# Side-chain requirements of a minibinder against Immunity protein 53

The binding site on Immunity protein 53 from Bacteroidota posed a mixed chemical problem. Acidic and basic side chains lay among aromatic and aliphatic ones, so a binder had to cover nonpolar surface while offering partners to the charged groups it shielded from water. All structures and binding effects described here were computed, and none was measured.

Target sequence: MNWIIRDTKKLYCHTDLNNLLNSWIDISKFEWVLSDLDVINFTKKKLPIDFNKSFSVITSDDFKKIIETDIQIVWGVISTINKSENPKIDKFNSPFVEGNDNVWINDNFQIENAIFEITAWDSSYTIIKFKDSELSKKFKLYFDEAIELDKYKF

Starting binder sequence: DLSPEQRERFMRIGWAHSVRAAFRKHGLPDDLPEETVERIVSAKAAIFAADPRFPGSSDAYIAIYRALRQ

Each variant of this 70-residue, three-helix binder was compared with the template, meaning the best design so far. Residues belong to the binder unless assigned to the target.

## Changes to Met17 and His61

Following the changes of histidine 17 to methionine and tyrosine 61 to histidine, the target was predicted to be bound about as well as by the template. In helix 1, Met17 still lay against target Asp38, Ile40 and Val74 but could not keep the hydrogen bond to that aspartate. In helix 3, His61 lost contact with target Asp122. New backbone bonds from Leu2 may have compensated. Neither change was kept.

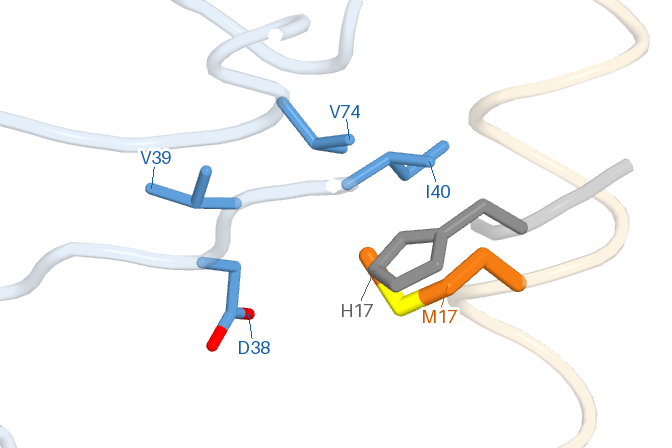
Histidine 17 (gray) to methionine (orange), with target Asp38, Ile40 and Val74 (blue). Dashes in these pictures mark polar contacts in a single prediction; the discussion ignores those that don't recur across predictions.

## Changes to Met55 and Trp56

When proline 55 to methionine and glycine 56 to tryptophan were introduced, predicted binding held steady. These loop positions had only grazed the target; now Met55 met its Gly99 and Asp101, and Trp56 its Trp75. Packing lost at His17, Pro52 and Tyr61 perhaps cancelled the gain, and the template stood.

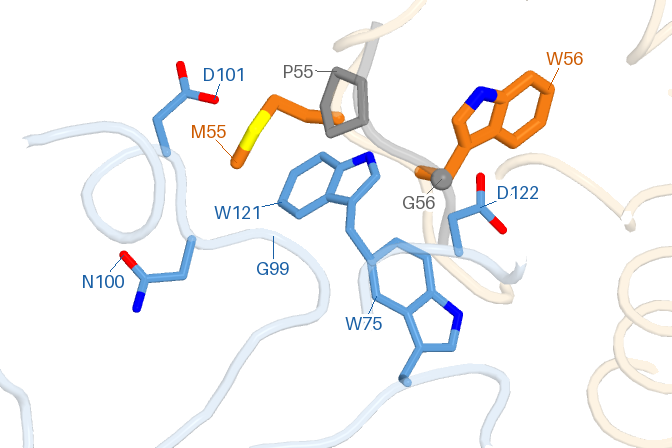
Proline 55 to methionine and glycine 56 to tryptophan, superposed near target Trp75, Gly99 and Asp101.

## Changes to Ile59 and Asn61

Aspartate 59 to isoleucine with tyrosine 61 to asparagine was a predicted setback, and both were dropped. Position 59 in helix 3 had no stable target contact either way, while the shorter Asn61 lost tyrosine's hydrogen bond and packing with target Asp122. Since the His61 variant had tolerated that loss, it did not fully explain the decline.

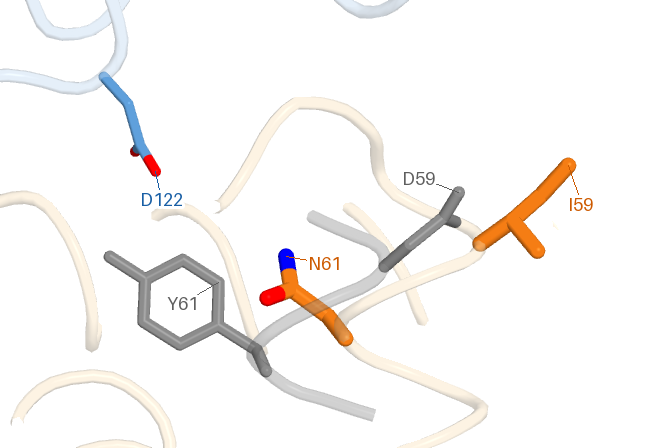
Aspartate 59 to isoleucine and tyrosine 61 to asparagine, with target Asp122.

## Changes to Pro13, Leu53 and Tyr55

Following isoleucine 13 to proline, arginine 53 to leucine and proline 55 to tyrosine, binding was predicted to be worse, so the template remained. In the loop, Leu53 reached target Tyr152 and Tyr55 made only glancing contact. Pro13 gave up isoleucine's packing against target Phe42 and, lacking an amide hydrogen, may have strained helix 1, although its effect was not isolated.

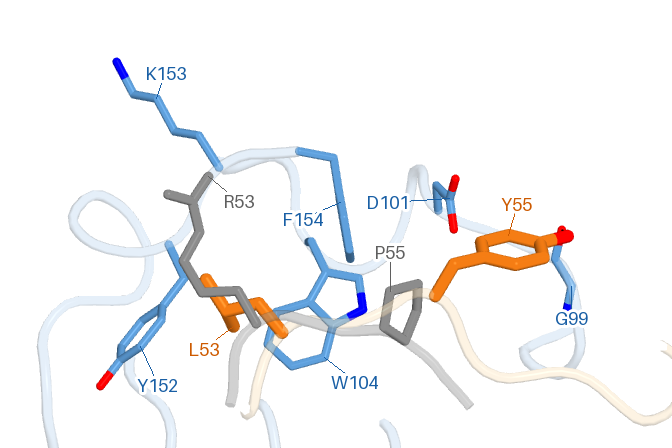
Arginine 53 to leucine and proline 55 to tyrosine, superposed near target Asp101, Tyr152 and Phe154.

## Changes to Tyr1 and Arg15

When aspartate 1 to tyrosine and tryptophan 15 to arginine were introduced, modelled binding declined, and neither was retained. The terminal Tyr1 touched target Lys10 as well as Lys9. In helix 1, Arg15 preserved a hydrogen bond to target Ser124 but lost the indole's packing against target Asp122 and its bond to that residue's backbone.

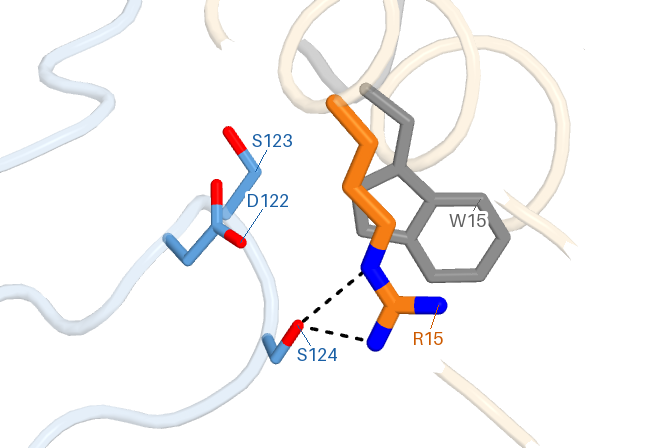
Tryptophan 15 to arginine, with target Asp122, Ser123 and Ser124.

## Changes to Glu1 and Tyr17

Aspartate 1 to glutamate with histidine 17 to tyrosine was predicted to be neutral and was not adopted. Glu1 only brushed target Lys9. Like methionine, Tyr17 covered target Asp38, Ile40 and Val74 without histidine's hydrogen bond, suggesting that packing mattered more here.

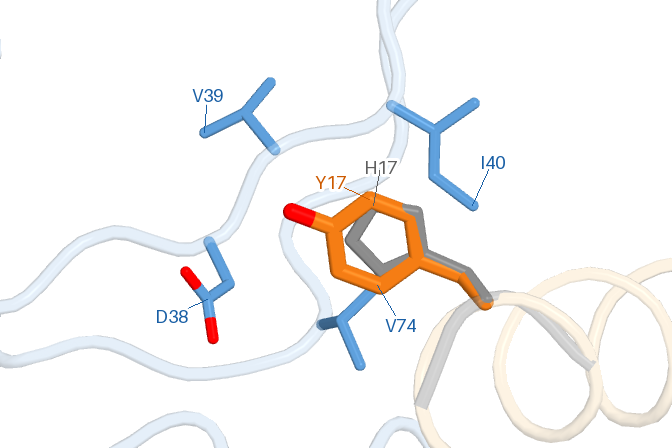
Histidine 17 to tyrosine, with target Asp38, Ile40 and Val74.

## Changes to Gln15 and Tyr56

Following tryptophan 15 to glutamine and glycine 56 to tyrosine, expected binding roughly matched the template, which stayed. Like arginine, Gln15 kept only the bond to target Ser124. New packing of Tyr56 against target Trp121 may have offset the missing indole.

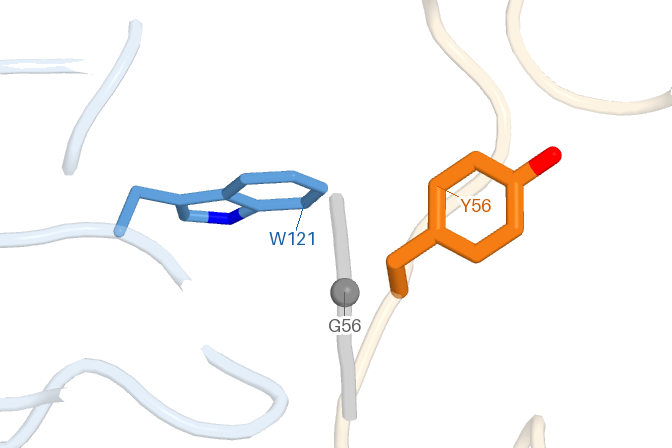
Glycine 56 to tyrosine, superposed beside target Trp121.

## Changes to Ile18 and Glu48

When serine 18 to isoleucine and phenylalanine 48 to glutamate were introduced, predicted binding declined sharply, and both were discarded. No reliable pose emerged, so any explanation rested on the template, where Ser18 in helix 1 hydrogen-bonded to target Asp122 and Phe48 in helix 2 lay against target Ser124 and Tyr125. Removing that hydroxyl or charging that nonpolar contact could each have been costly.

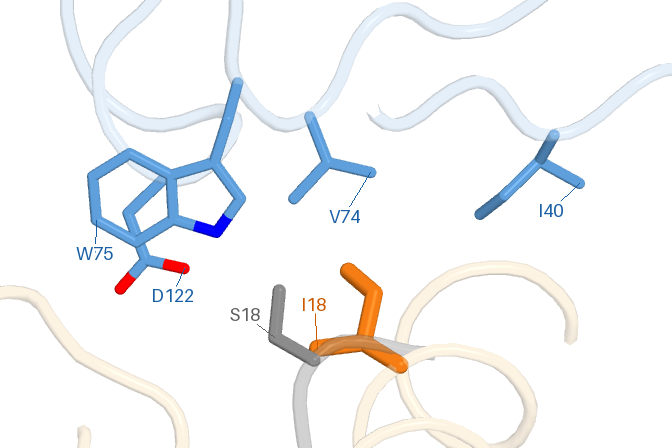
Serine 18 to isoleucine, with target Val74, Trp75 and Asp122.

## Changes to Leu1 and Lys53

Aspartate 1 to leucine with arginine 53 to lysine was computed to be neutral. Leu1 maintained contact with target Lys9, and Lys53 settled against target Phe154, which arginine had merely skimmed. The template was unchanged.

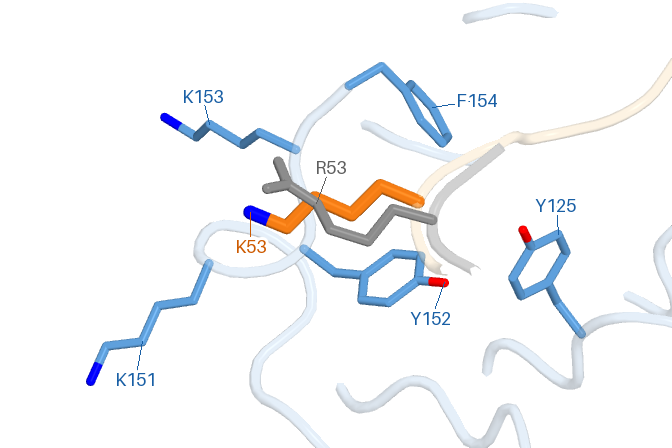
Arginine 53 to lysine, with target Tyr125 and Lys151 through Phe154.

## Changes to Leu1 and Glu53

Following aspartate 1 to leucine and arginine 53 to glutamate, predicted binding was again similar and the template was retained. Leu1 scarcely reached target Lys9, while Glu53 rested against target Lys153. Comparison with the lysine variant suggested that the sign of the charge at position 53 mattered little.

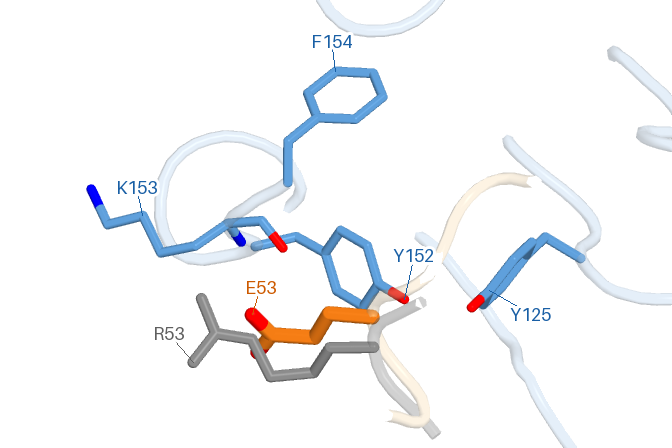
Arginine 53 to glutamate, with target Tyr152, Lys153 and Phe154.

## Changes to Tyr14 and Lys52

When glycine 14 to tyrosine and proline 52 to lysine were introduced, modelled binding held steady, and neither was kept. Tyr14 extended from helix 1 onto target Cys13, Phe42 and Gln72, but the pose shifted and Trp15 left target Asp122. In the loop, Lys52 lost proline's contacts with target Arg6 and Tyr125. Gains and losses apparently balanced.

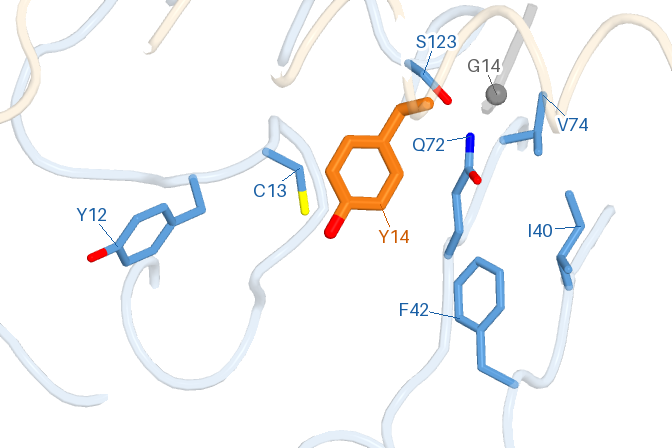
Glycine 14 to tyrosine, with target Cys13, Phe42 and Gln72.

## Changes to Trp52 and Val57

Proline 52 to tryptophan with serine 57 to valine was neutral in the prediction, leaving the template in place. Despite its size, Trp52 hardly engaged the target and forfeited proline's contacts. Val57 may have compensated by packing against target Trp75, Glu98 and Trp121 from a previously marginal loop position.

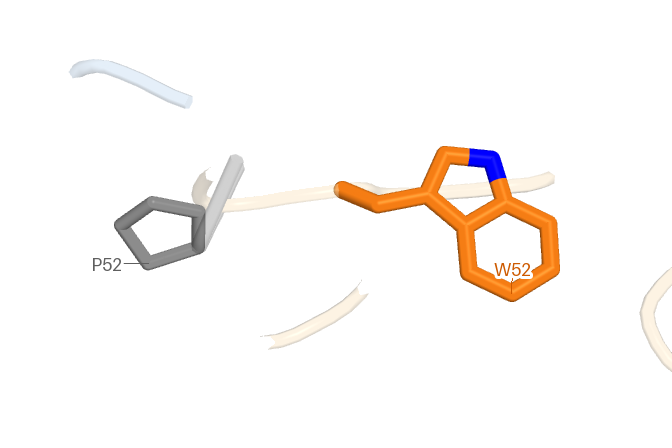
Proline 52 to tryptophan, superposed, with no target residue near enough to draw.

## Changes to Tyr54 and Gly57

Following phenylalanine 54 to tyrosine and serine 57 to glycine, the target was predicted to be bound better, and this variant became the template. Position 54, formerly without a stable contact, gained a backbone hydrogen bond to target Tyr125, as did Phe48 to target Arg6. Gly57 made only light contact, so the pair may have worked by reseating the loop.

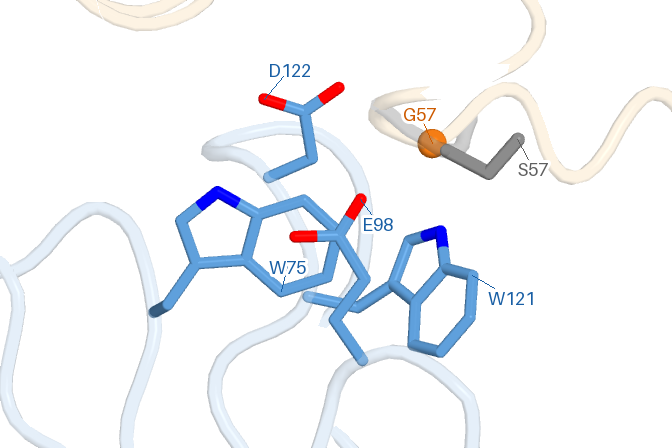
Serine 57 to glycine, with target Trp75, Glu98, Trp121 and Asp122.

## Changes to Arg25 and Pro53

When lysine 25 to arginine and arginine 53 to proline were introduced into the new template, predicted binding held steady, and neither was carried forward. Arg25 conserved the salt bridge from helix 1 to target Glu98. Pro53 retained contact with target Phe154 but not Lys153. Asp51 gained a salt bridge to target Arg6, perhaps offsetting backbone bonds lost by Pro52.

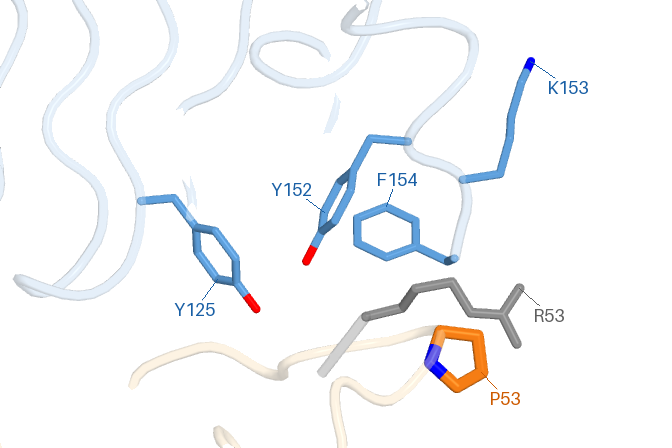
Arginine 53 to proline, with target Tyr152, Lys153 and Phe154.

## Changes to Ala2 and Gln53

Leucine 2 to alanine with arginine 53 to glutamine was a large predicted improvement, and both entered the template. Near the amino terminus, Ala2 lost target Leu11 but stayed with target Lys9 and Tyr12. Its smaller size possibly let Gln6 and Arg7 reach that tyrosine and Asp1 form a salt bridge with that lysine. Gln53 exchanged target Lys153 and Phe154 for Tyr152 and hydrogen-bonded to the backbone of target Lys151. The two contributions could not be separated.

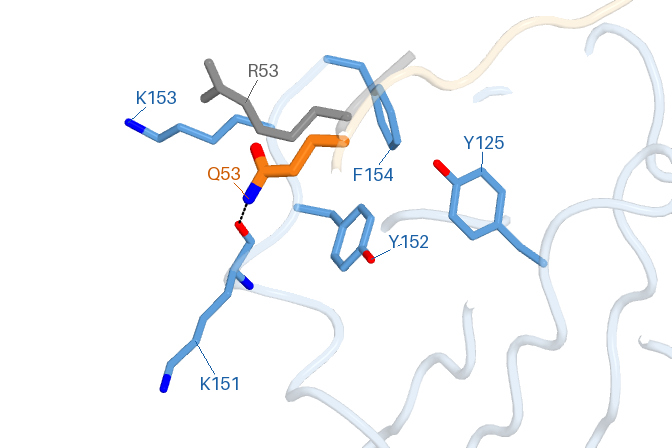
Arginine 53 to glutamine, with target Lys151 through Phe154.

## Changes to Arg21, Trp48 and Met53

Following alanine 21 to arginine, phenylalanine 48 to tryptophan and glutamine 53 to methionine, binding was predicted to be better, and all three were kept. Where alanine had made no lasting contact, Arg21 reached from helix 1 to form salt bridges with target Asp38 and Glu98 and lie against target Trp75, a setting well suited to guanidinium. Trp48 preserved phenylalanine's contacts, while Met53 traded glutamine's hydrogen bond for packing against target Lys153. Arg21 was a plausible contributor but was never tested alone.

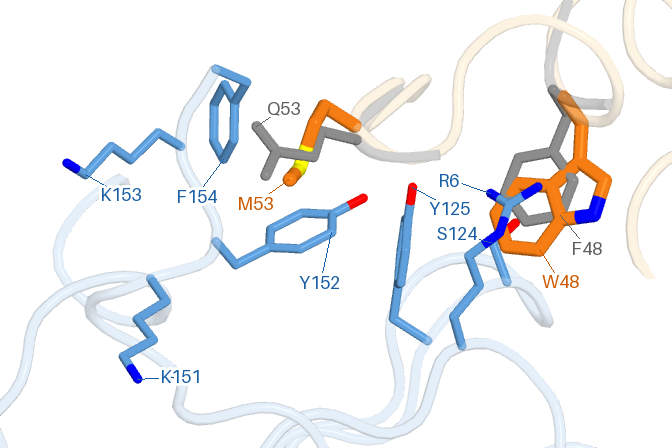
Phenylalanine 48 to tryptophan and glutamine 53 to methionine, with target Arg6, Tyr125, Tyr152 and Lys153.

## The resulting design

This last variant was the best overall, with far better predicted binding than the start. It differed by Ala2, Arg21, Trp48, Met53, Tyr54 and Gly57.

Final binder sequence: DASPEQRERFMRIGWAHSVRRAFRKHGLPDDLPEETVERIVSAKAAIWAADPMYPGGSDAYIAIYRALRQ

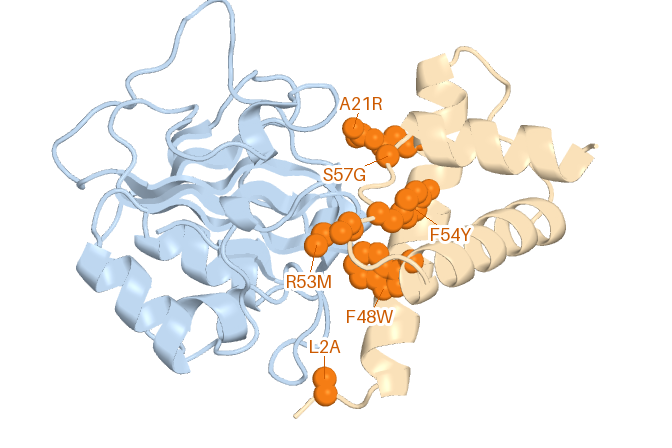
The final complex, with the target pale blue, the binder pale orange and changed side chains as orange spheres.

The predictions favored a binder whose first helix covered nonpolar target surface with Phe10, Ile13 and a sizeable residue at position 17, and offered Arg21 to target Asp38 and Glu98. Target Asp122 was surrounded by hydrogen-bond donors (Trp15, Ser18 and Tyr61) and the positive Lys44, while an aromatic residue at position 48 covered target Ser124 and Tyr125. Small residues at positions 2 and 57, tyrosine at 54 and glutamine or methionine at 53 were favored in the combinations tested.

Extra bulk at positions 14, 52 and 56 brought no predicted gain. The changes most plausibly to be avoided, though none was isolated, were proline within helix 1, arginine at position 15, asparagine at 61 and, above all, a branched hydrophobic residue at 18 together with an acid at 48.